User: My target is the CRISPR-associated endoribonuclease Cas2: MYVIVCYDIEVERVAKALKICRKYLNWVQNSVFEGQITRGNLERLKHELSKIVKDSDSIRFYIFQSEDVFELEILGQDKCMNDLII

My starting binder is a nanobody: QVQLVESGGALVQPGGSLRLSCAASGFTSSIVEMRWYRQAPGKEREWVAAIIVDIGYTTYEDSVKGRFTISRDDARNTVYLQMNSLKPEDTAVYYCAADTATGSGTKYRVRKNAHWGQGTQVTVSS

The two are predicted to dock like this:
Amino acid sequence: MYVIVCYDIEVERVAKALKICRKYLNWVQNSVFEGQITRGNLERLKHELSKIVKDSDSIRFYIFQSEDVFELEILGQDKCMNDLII
Amino acid sequence: QVQLVESGGALVQPGGSLRLSCAASGFTSSIVEMRWYRQAPGKEREWVAAIIVDIGYTTYEDSVKGRFTISRDDARNTVYLQMNSLKPEDTAVYYCAADTATGSGTKYRVRKNAHWGQGTQVTVSS
């Protein structure tokens, strides 16, 4: 499956988040990683990130595993969900 | 009541520029991603560009990369496709589509291409 990860993590912990993400995915731009990943490795990635994320942080996972539907999963606070209802 | 309306399609010379608009209205679900597709006569509809709306992350089909730019107007429910260095091969009907979220909390299912516009004709004649 293909995954995009976008995070907003405080400076004290952002280097750890980067180090964790680059084990599984490719760096694309500031705080954005993406690539092909197995379900097992995605769960490991989420588990490792959950150990460092706090209430003030936000991590978004865009999980593309089917042609017609994808999943959006948020760890921490939803800081990036603006007014998307029009 | 959900509506996507494309506009800006026109006849233009090779090497010219054009900006398409896609205005969204009537949505009660969150729009996660907006996409542009195109369909040339006798061909299948093909993906052109996409934007993940909340983070501004953009992606492009290889043949348009560097020539086309997808963008969003934060003050309006409108997505744009700026098309530069147009070629006869870009002649097509251009459609916008919206990916919408269902669910709540921290997990959402997002339907790809849940809603489509009517299309706008772009013709690049030489």

How does it sit on the target?

Reply: Every structure and binding effect here is predicted rather than measured. Numbering runs sequentially along each chain, not by an antibody scheme.

The binder's CDR3 lies along a target strand, with T106, Y108, V110 and K112 making backbone hydrogen bonds to target I74, L72, F70 and the adjoining loop's D68. In CDR2, I52, I55 and Y57 cover a largely hydrophobic patch including target I4, C6, V32 and Y62, while binder D54 forms a salt bridge with target R60. CDR1 reaches target F70 and I86.

User: Would A101R make the binder better?

Reply: Probably not; it looks far worse than the start, which remains the reference, meaning the best design so far. A101 in CDR3 has no steady target contact, and the arginine candidate has no reliable pose, so contacts don't explain the loss.

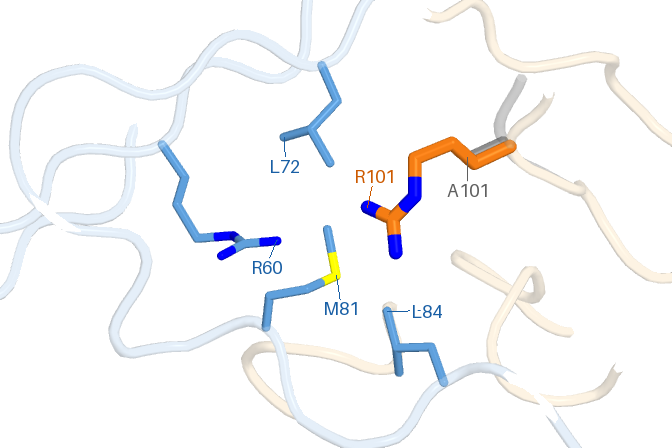
A101R is overlaid on the reference pose near target R60, L72, M81 and L84, with the old side chain gray, the new orange and target residues blue. Throughout, dashed lines are the polar contacts of just the one model drawn; a bond that most other predictions lack is treated as absent in the text.

User: Evaluate I52L against the reference.

Reply: It probably outperforms it by a wide margin and becomes the reference. Isoleucine at this CDR2 position touches target Y62, whereas leucine also reaches target I4. Binder D54 gains packing against target R60 too. Leucine's different branching plausibly fits this hydrophobic patch better.

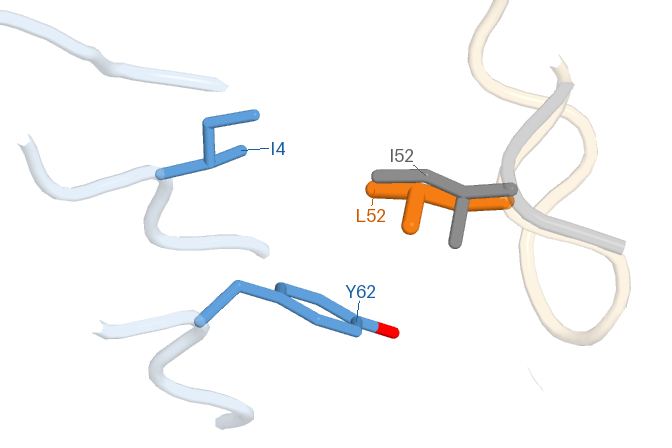
I52L is shown with target I4 and Y62.

User: What is the net effect of D54E/K112V?

Reply: A large predicted loss in binding. In the reference, D54 pairs with target R60 and hydrogen-bonds to Y62, while K112 bonds to the target backbone at S66 and E67. The candidate cannot be placed reliably, and either mutation could be responsible.

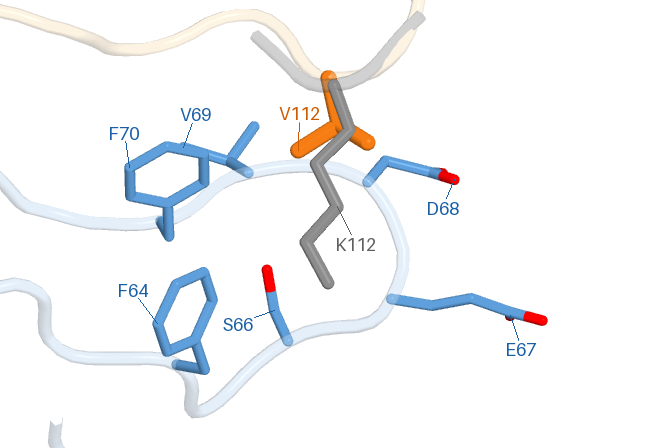
K112V is overlaid on the reference pose beside target F64 and S66 through F70.

User: Is D54E/I55M expected to be tolerated without losing affinity?

Reply: No, predicted affinity falls sharply. These CDR2 neighbours both contact target Y62 in the reference, and I55 also rests on target C6. No dependable pose emerges to show what changes.

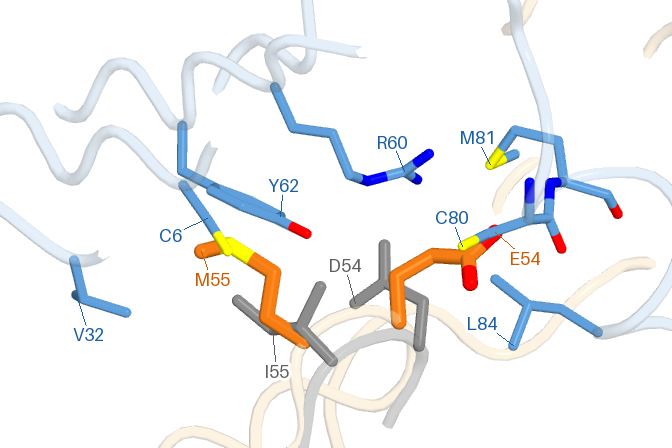
D54E/I55M is overlaid on the reference pose near target C6, R60 and Y62.

User: Would ordering K112V alone give me a better binder?

Reply: No, a much worse one is predicted, with no settled pose. Valine cannot make lysine's side-chain hydrogen bonds to the target backbone at S66 and E67, which may matter in this particular reference.

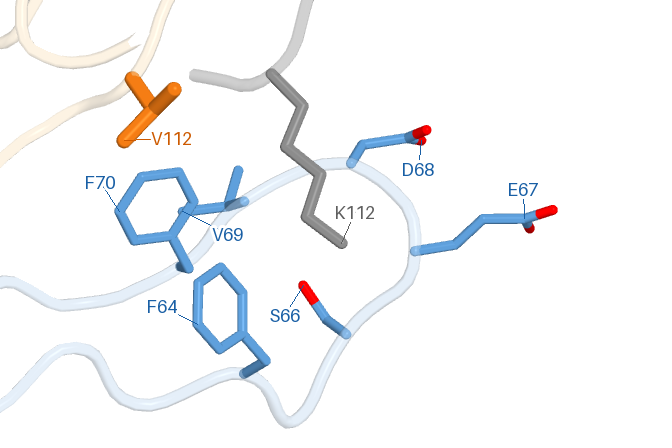
K112V is overlaid on the reference pose around target S66, E67 and D68.

User: Compared with the reference, does D54E/A101R improve predicted binding?

Reply: No, predicted binding declines steeply, and the pose is uncertain. A101 only grazes target M81 in the reference, while D54 engages target R60. A101R has already fared badly alone, so this says little about D54E.

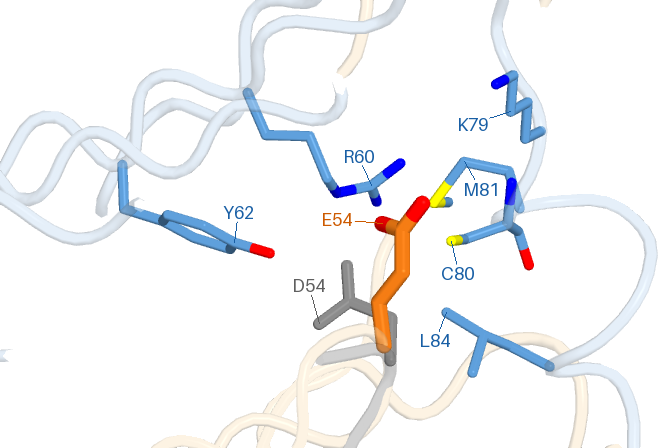
D54E is overlaid on the reference pose near target R60, Y62 and C80.

User: Would L52I/G105Y make the binder better?

Reply: Probably not; it looks far worse and lacks a credible pose. It gives up the leucine that reaches target I4 and puts a bulky ring where a CDR3 glycine skims target D78. Undoing I52L likely contributes, but the tyrosine's share is unknown.

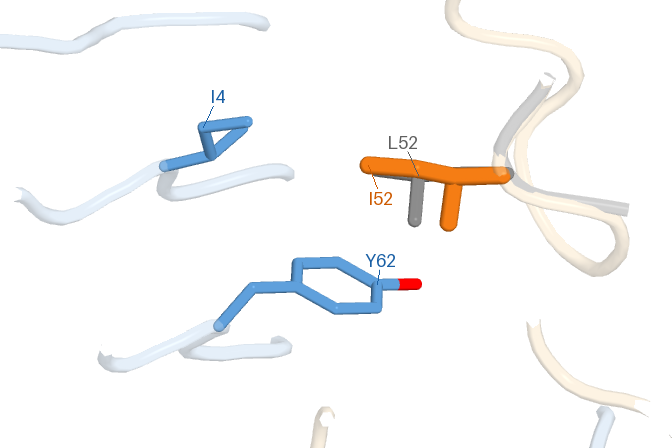
L52I is overlaid on the reference pose with target I4 and Y62.

User: How does I55M alone compare with the reference?

Reply: It probably underperforms badly, with no trustworthy pose. I55 nestles against target C6 and Y62, a spot that may suit a compact, branched side chain better than flexible methionine.

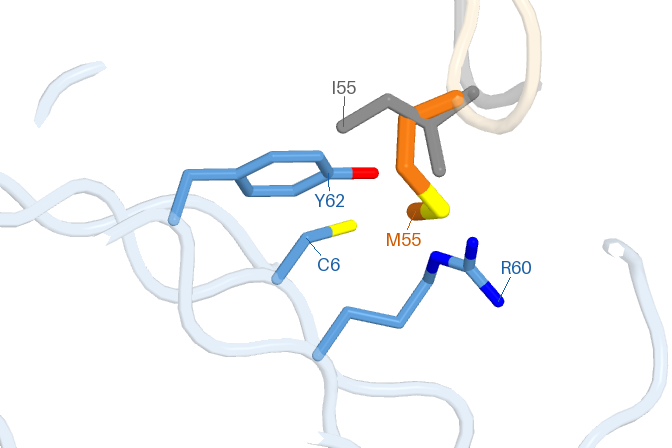
I55M is overlaid on the reference pose with target C6, R60 and Y62.

User: What is the net effect of E33I/D54E?

Reply: A predicted gain in binding, and both mutations carry forward. In CDR1, E33 hardly meets target F64 and F70, whereas isoleucine packs against both rings. Binder S30 also gains contact with target M81.

E54 still touches target R60 and C80, but loses the salt bridge and the bond to target Y62, and sits near the like-charged target D83. Binder K112 loses its bond to target S66. The new hydrophobic packing plausibly outweighs these costs, though neither mutation is isolated.

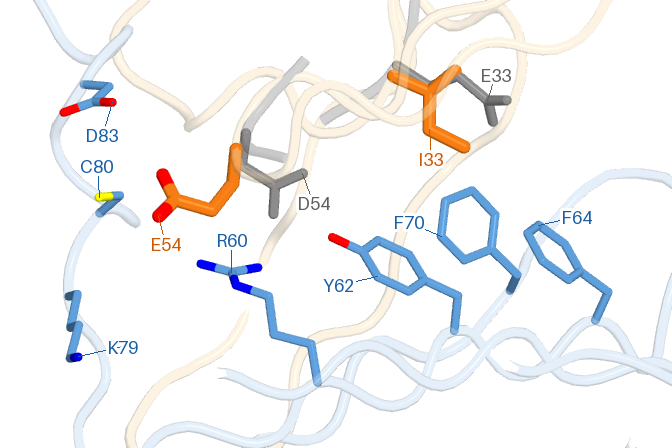
E33I/D54E is shown with target R60, Y62, F64, F70 and D83.

User: Is L52M/V110M expected to be tolerated?

Reply: No, much predicted affinity is lost. M52 keeps leucine's partners, and M110 adds target L72 to its F70 contact. However, the pose shifts, parting binder S30 from target M81 and binder V32 from target F70. One or both longer side chains may push CDR1 away.

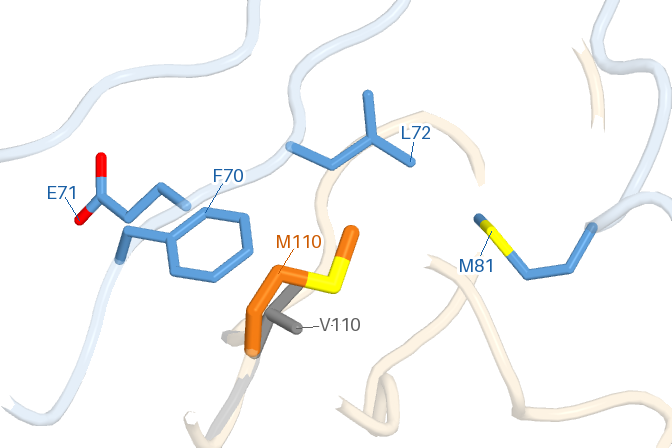
V110M is shown with target F70, E71, L72 and M81.

User: Would ordering F27I/Y108W give me a better binder?

Reply: No, a worse one is expected. Position 27 in CDR1 loses its backbone bond to target I86. W108 holds target L72 but gives up tyrosine's packing against target I74 and M81 and its hydrogen bond to target D78. Binder S30 also leaves target M81. Either mutation could be to blame.

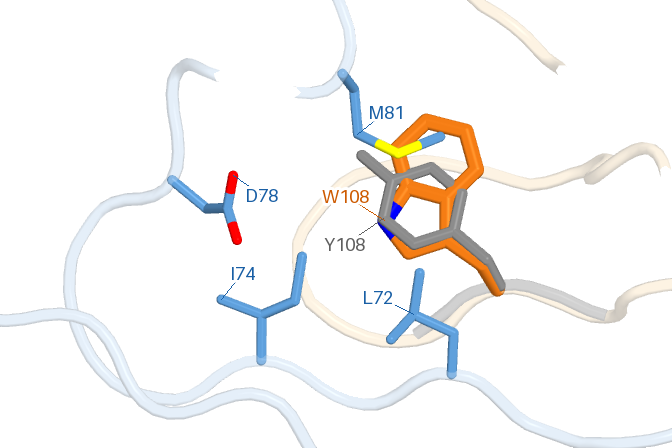
Y108W is shown with target L72, I74, D78 and M81.

User: Does R35L/I55E improve on the reference?

Reply: No, predicted binding drops greatly, and the pose is unresolved. R35 in CDR1 only brushes target F70. Placing a charge where I55 meets target C6 and Y62 seems the likelier cause, though that is an inference.

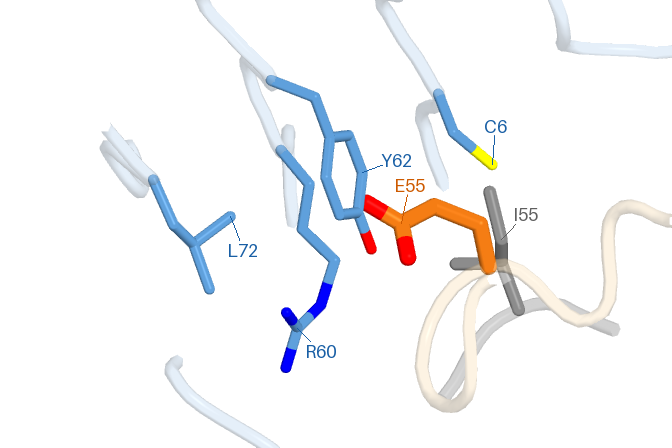
I55E is overlaid on the reference pose near target C6, R60 and Y62.

User: Would E54D/Y57V make the binder better?

Reply: Probably not; it looks far worse, with no reliable placement. Aspartate at 54 pairs with target R60 in earlier references, so suspicion falls on Y57V. It removes a ring spanning target I4, V28, Q29 and V32, along with tyrosine's hydrogen bond to target E34.

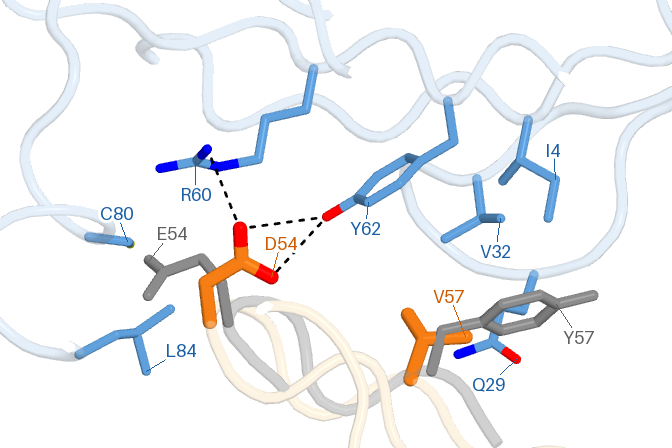
E54D/Y57V is shown with target I4, Q29, V32, R60 and Y62.

User: Evaluate Y57I against the reference.

Reply: It probably falls far short. Of tyrosine's partners, isoleucine keeps only target V32, and binder I55 slips off target Y62. Hydrophobicity alone seems insufficient here without the ring's reach and its hydroxyl.

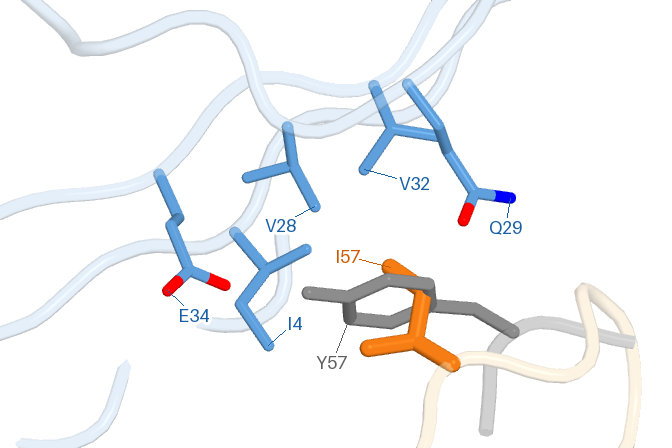
Y57I is shown with target I4, V28, Q29, V32 and E34.

User: What is the net effect of I31R/D99F?

Reply: A large predicted loss in binding. A charge replaces the CDR1 isoleucine lying against target L84, and a bulky ring replaces the CDR3 aspartate beside target F70. Either could disturb the fit, but the pose is too uncertain to tell.

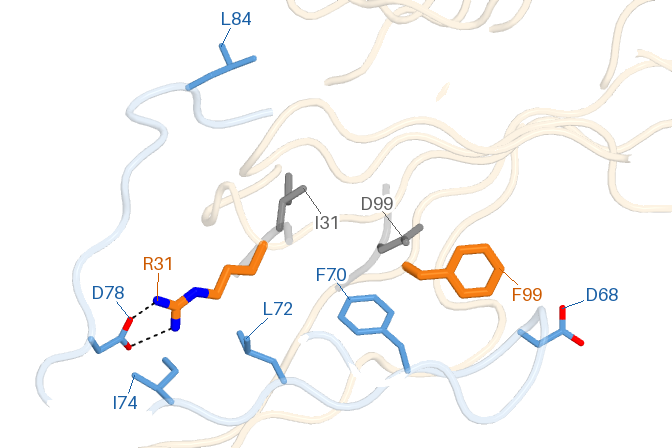
I31R/D99F is shown with target D68, F70, D78 and L84.

User: Is S29M/K112V expected to be tolerated?

Reply: Yes, predicted affinity even improves, making this the reference. In CDR1, S29 scarcely reaches target L84 and I85, while methionine packs against I85. V112 loses lysine's bond to target E67 but keeps the backbone bond to D68 and lies against target E67 through F70. Binder S30 lets go of target M81.

K112V fares badly in an earlier reference, so context matters. Lysine may be cheaper to replace now that its bond to target S66 is gone, or M29 may compensate.

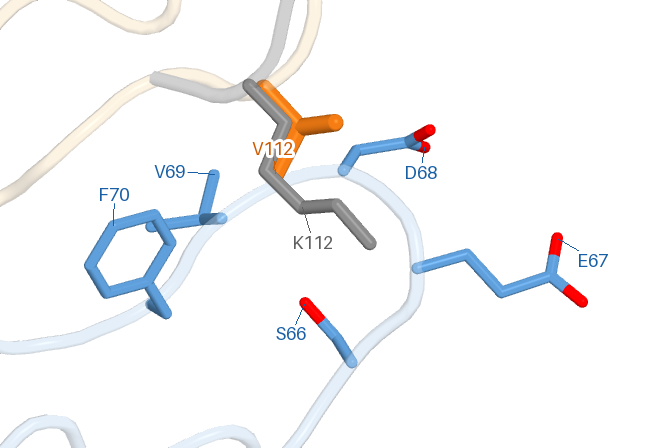
K112V is shown with target S66 through F70.

User: Would ordering V110I/N113E give me a better binder?

Reply: No, a far worse one is predicted. I110 adds target E71 and L72 to its F70 contact, and position 113 makes no lasting contact either way. Binder G103 and S104 pick up target L84 and D83, but binder L52 and I55 lose target I4 and Y62, respectively. CDR3 may be gaining at CDR2's expense.

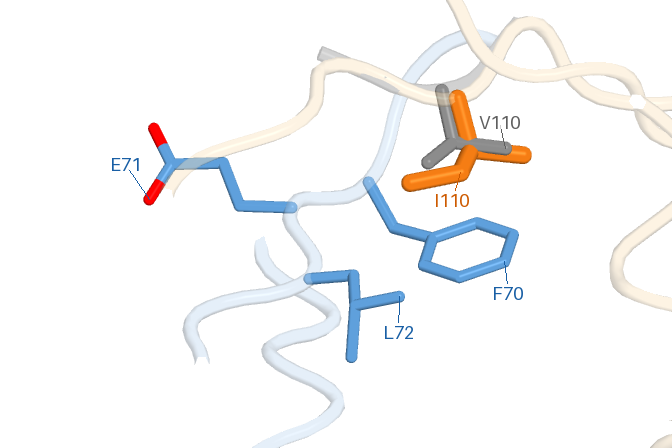
V110I is shown with target F70, E71 and L72.

User: Does A101R/V112K improve on the reference?

Reply: No, predicted binding declines. Where A101 skims target M81, arginine forms a salt bridge with target D78 but approaches the positive target R60. Binder K107 likewise nears target K46. K112 retains only target D68, and binder I55 loses target Y62. Repulsion and lost packing plausibly outweigh the new bridge.

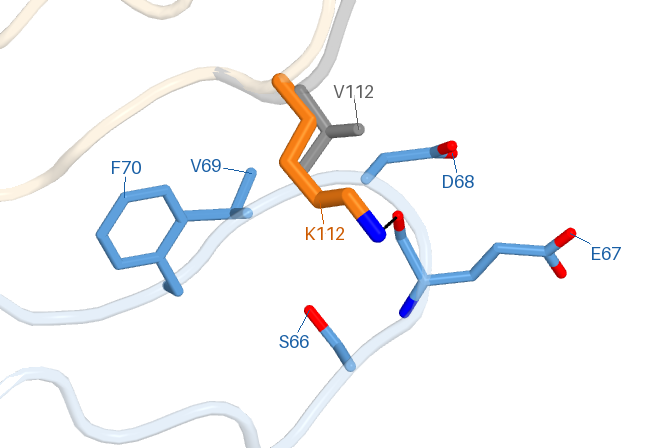
V112K is shown with target S66 through F70.

User: Would I55E/V112R make the binder better?

Reply: Probably not; it looks far worse. E55 keeps isoleucine's partners and adds a salt bridge to target R60 and a hydrogen bond to Y62, which may not repay burying a charge. R112 holds only target D68. Binder L52 loses target I4, and binder V32 trades target F70 for M81. The mutations' shares cannot be separated.

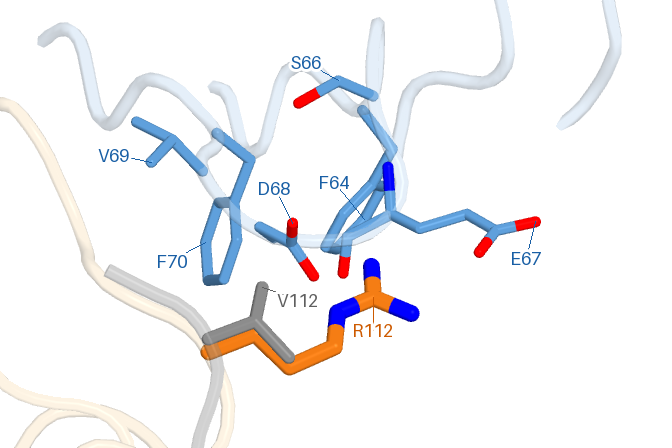
V112R is shown with target F64 and S66 through F70.

User: Which design is best overall?

Reply: The S29M/E33I/I52L/D54E/K112V candidate, predicted to bind far better than the start, with a confidently modelled interface: QVQLVESGGALVQPGGSLRLSCAASGFTMSIVIMRWYRQAPGKEREWVAAILVEIGYTTYEDSVKGRFTISRDDARNTVYLQMNSLKPEDTAVYYCAADTATGSGTKYRVRVNAHWGQGTQVTVSS

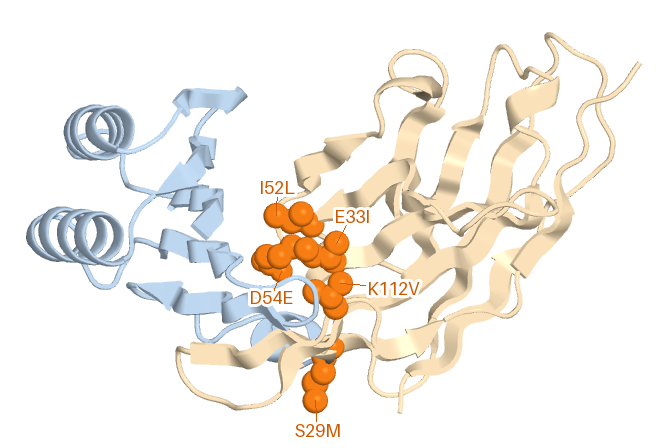
The final complex shows the target pale blue, the binder pale orange and the side chains that differ from the start as orange spheres.

User: What does this target want from a binder?

Reply: The predictions favor backbone pairing from binder 106, 108, 110 and 112 along target D68 to I74, supported by closely fitted hydrophobic side chains. Single mutations give the clearest preferences in CDR2: leucine at 52 against target I4 and Y62, isoleucine at 55 against target C6 and Y62, and tyrosine at 57 reaching target V32 and E34.

Paired mutations suggest isoleucine at 33 against target F64 and F70, methionine at 29 against target I85, and keeping binder Y108 and V110. Valine at 112 depends on context, and the salt bridge from 54 appears dispensable.

The predictions disfavor arginine at 101, smaller residues at 57 and, less certainly, charge at 55 or extra bulk at 110. They also weigh against new contacts that come at the cost of CDR2's packing.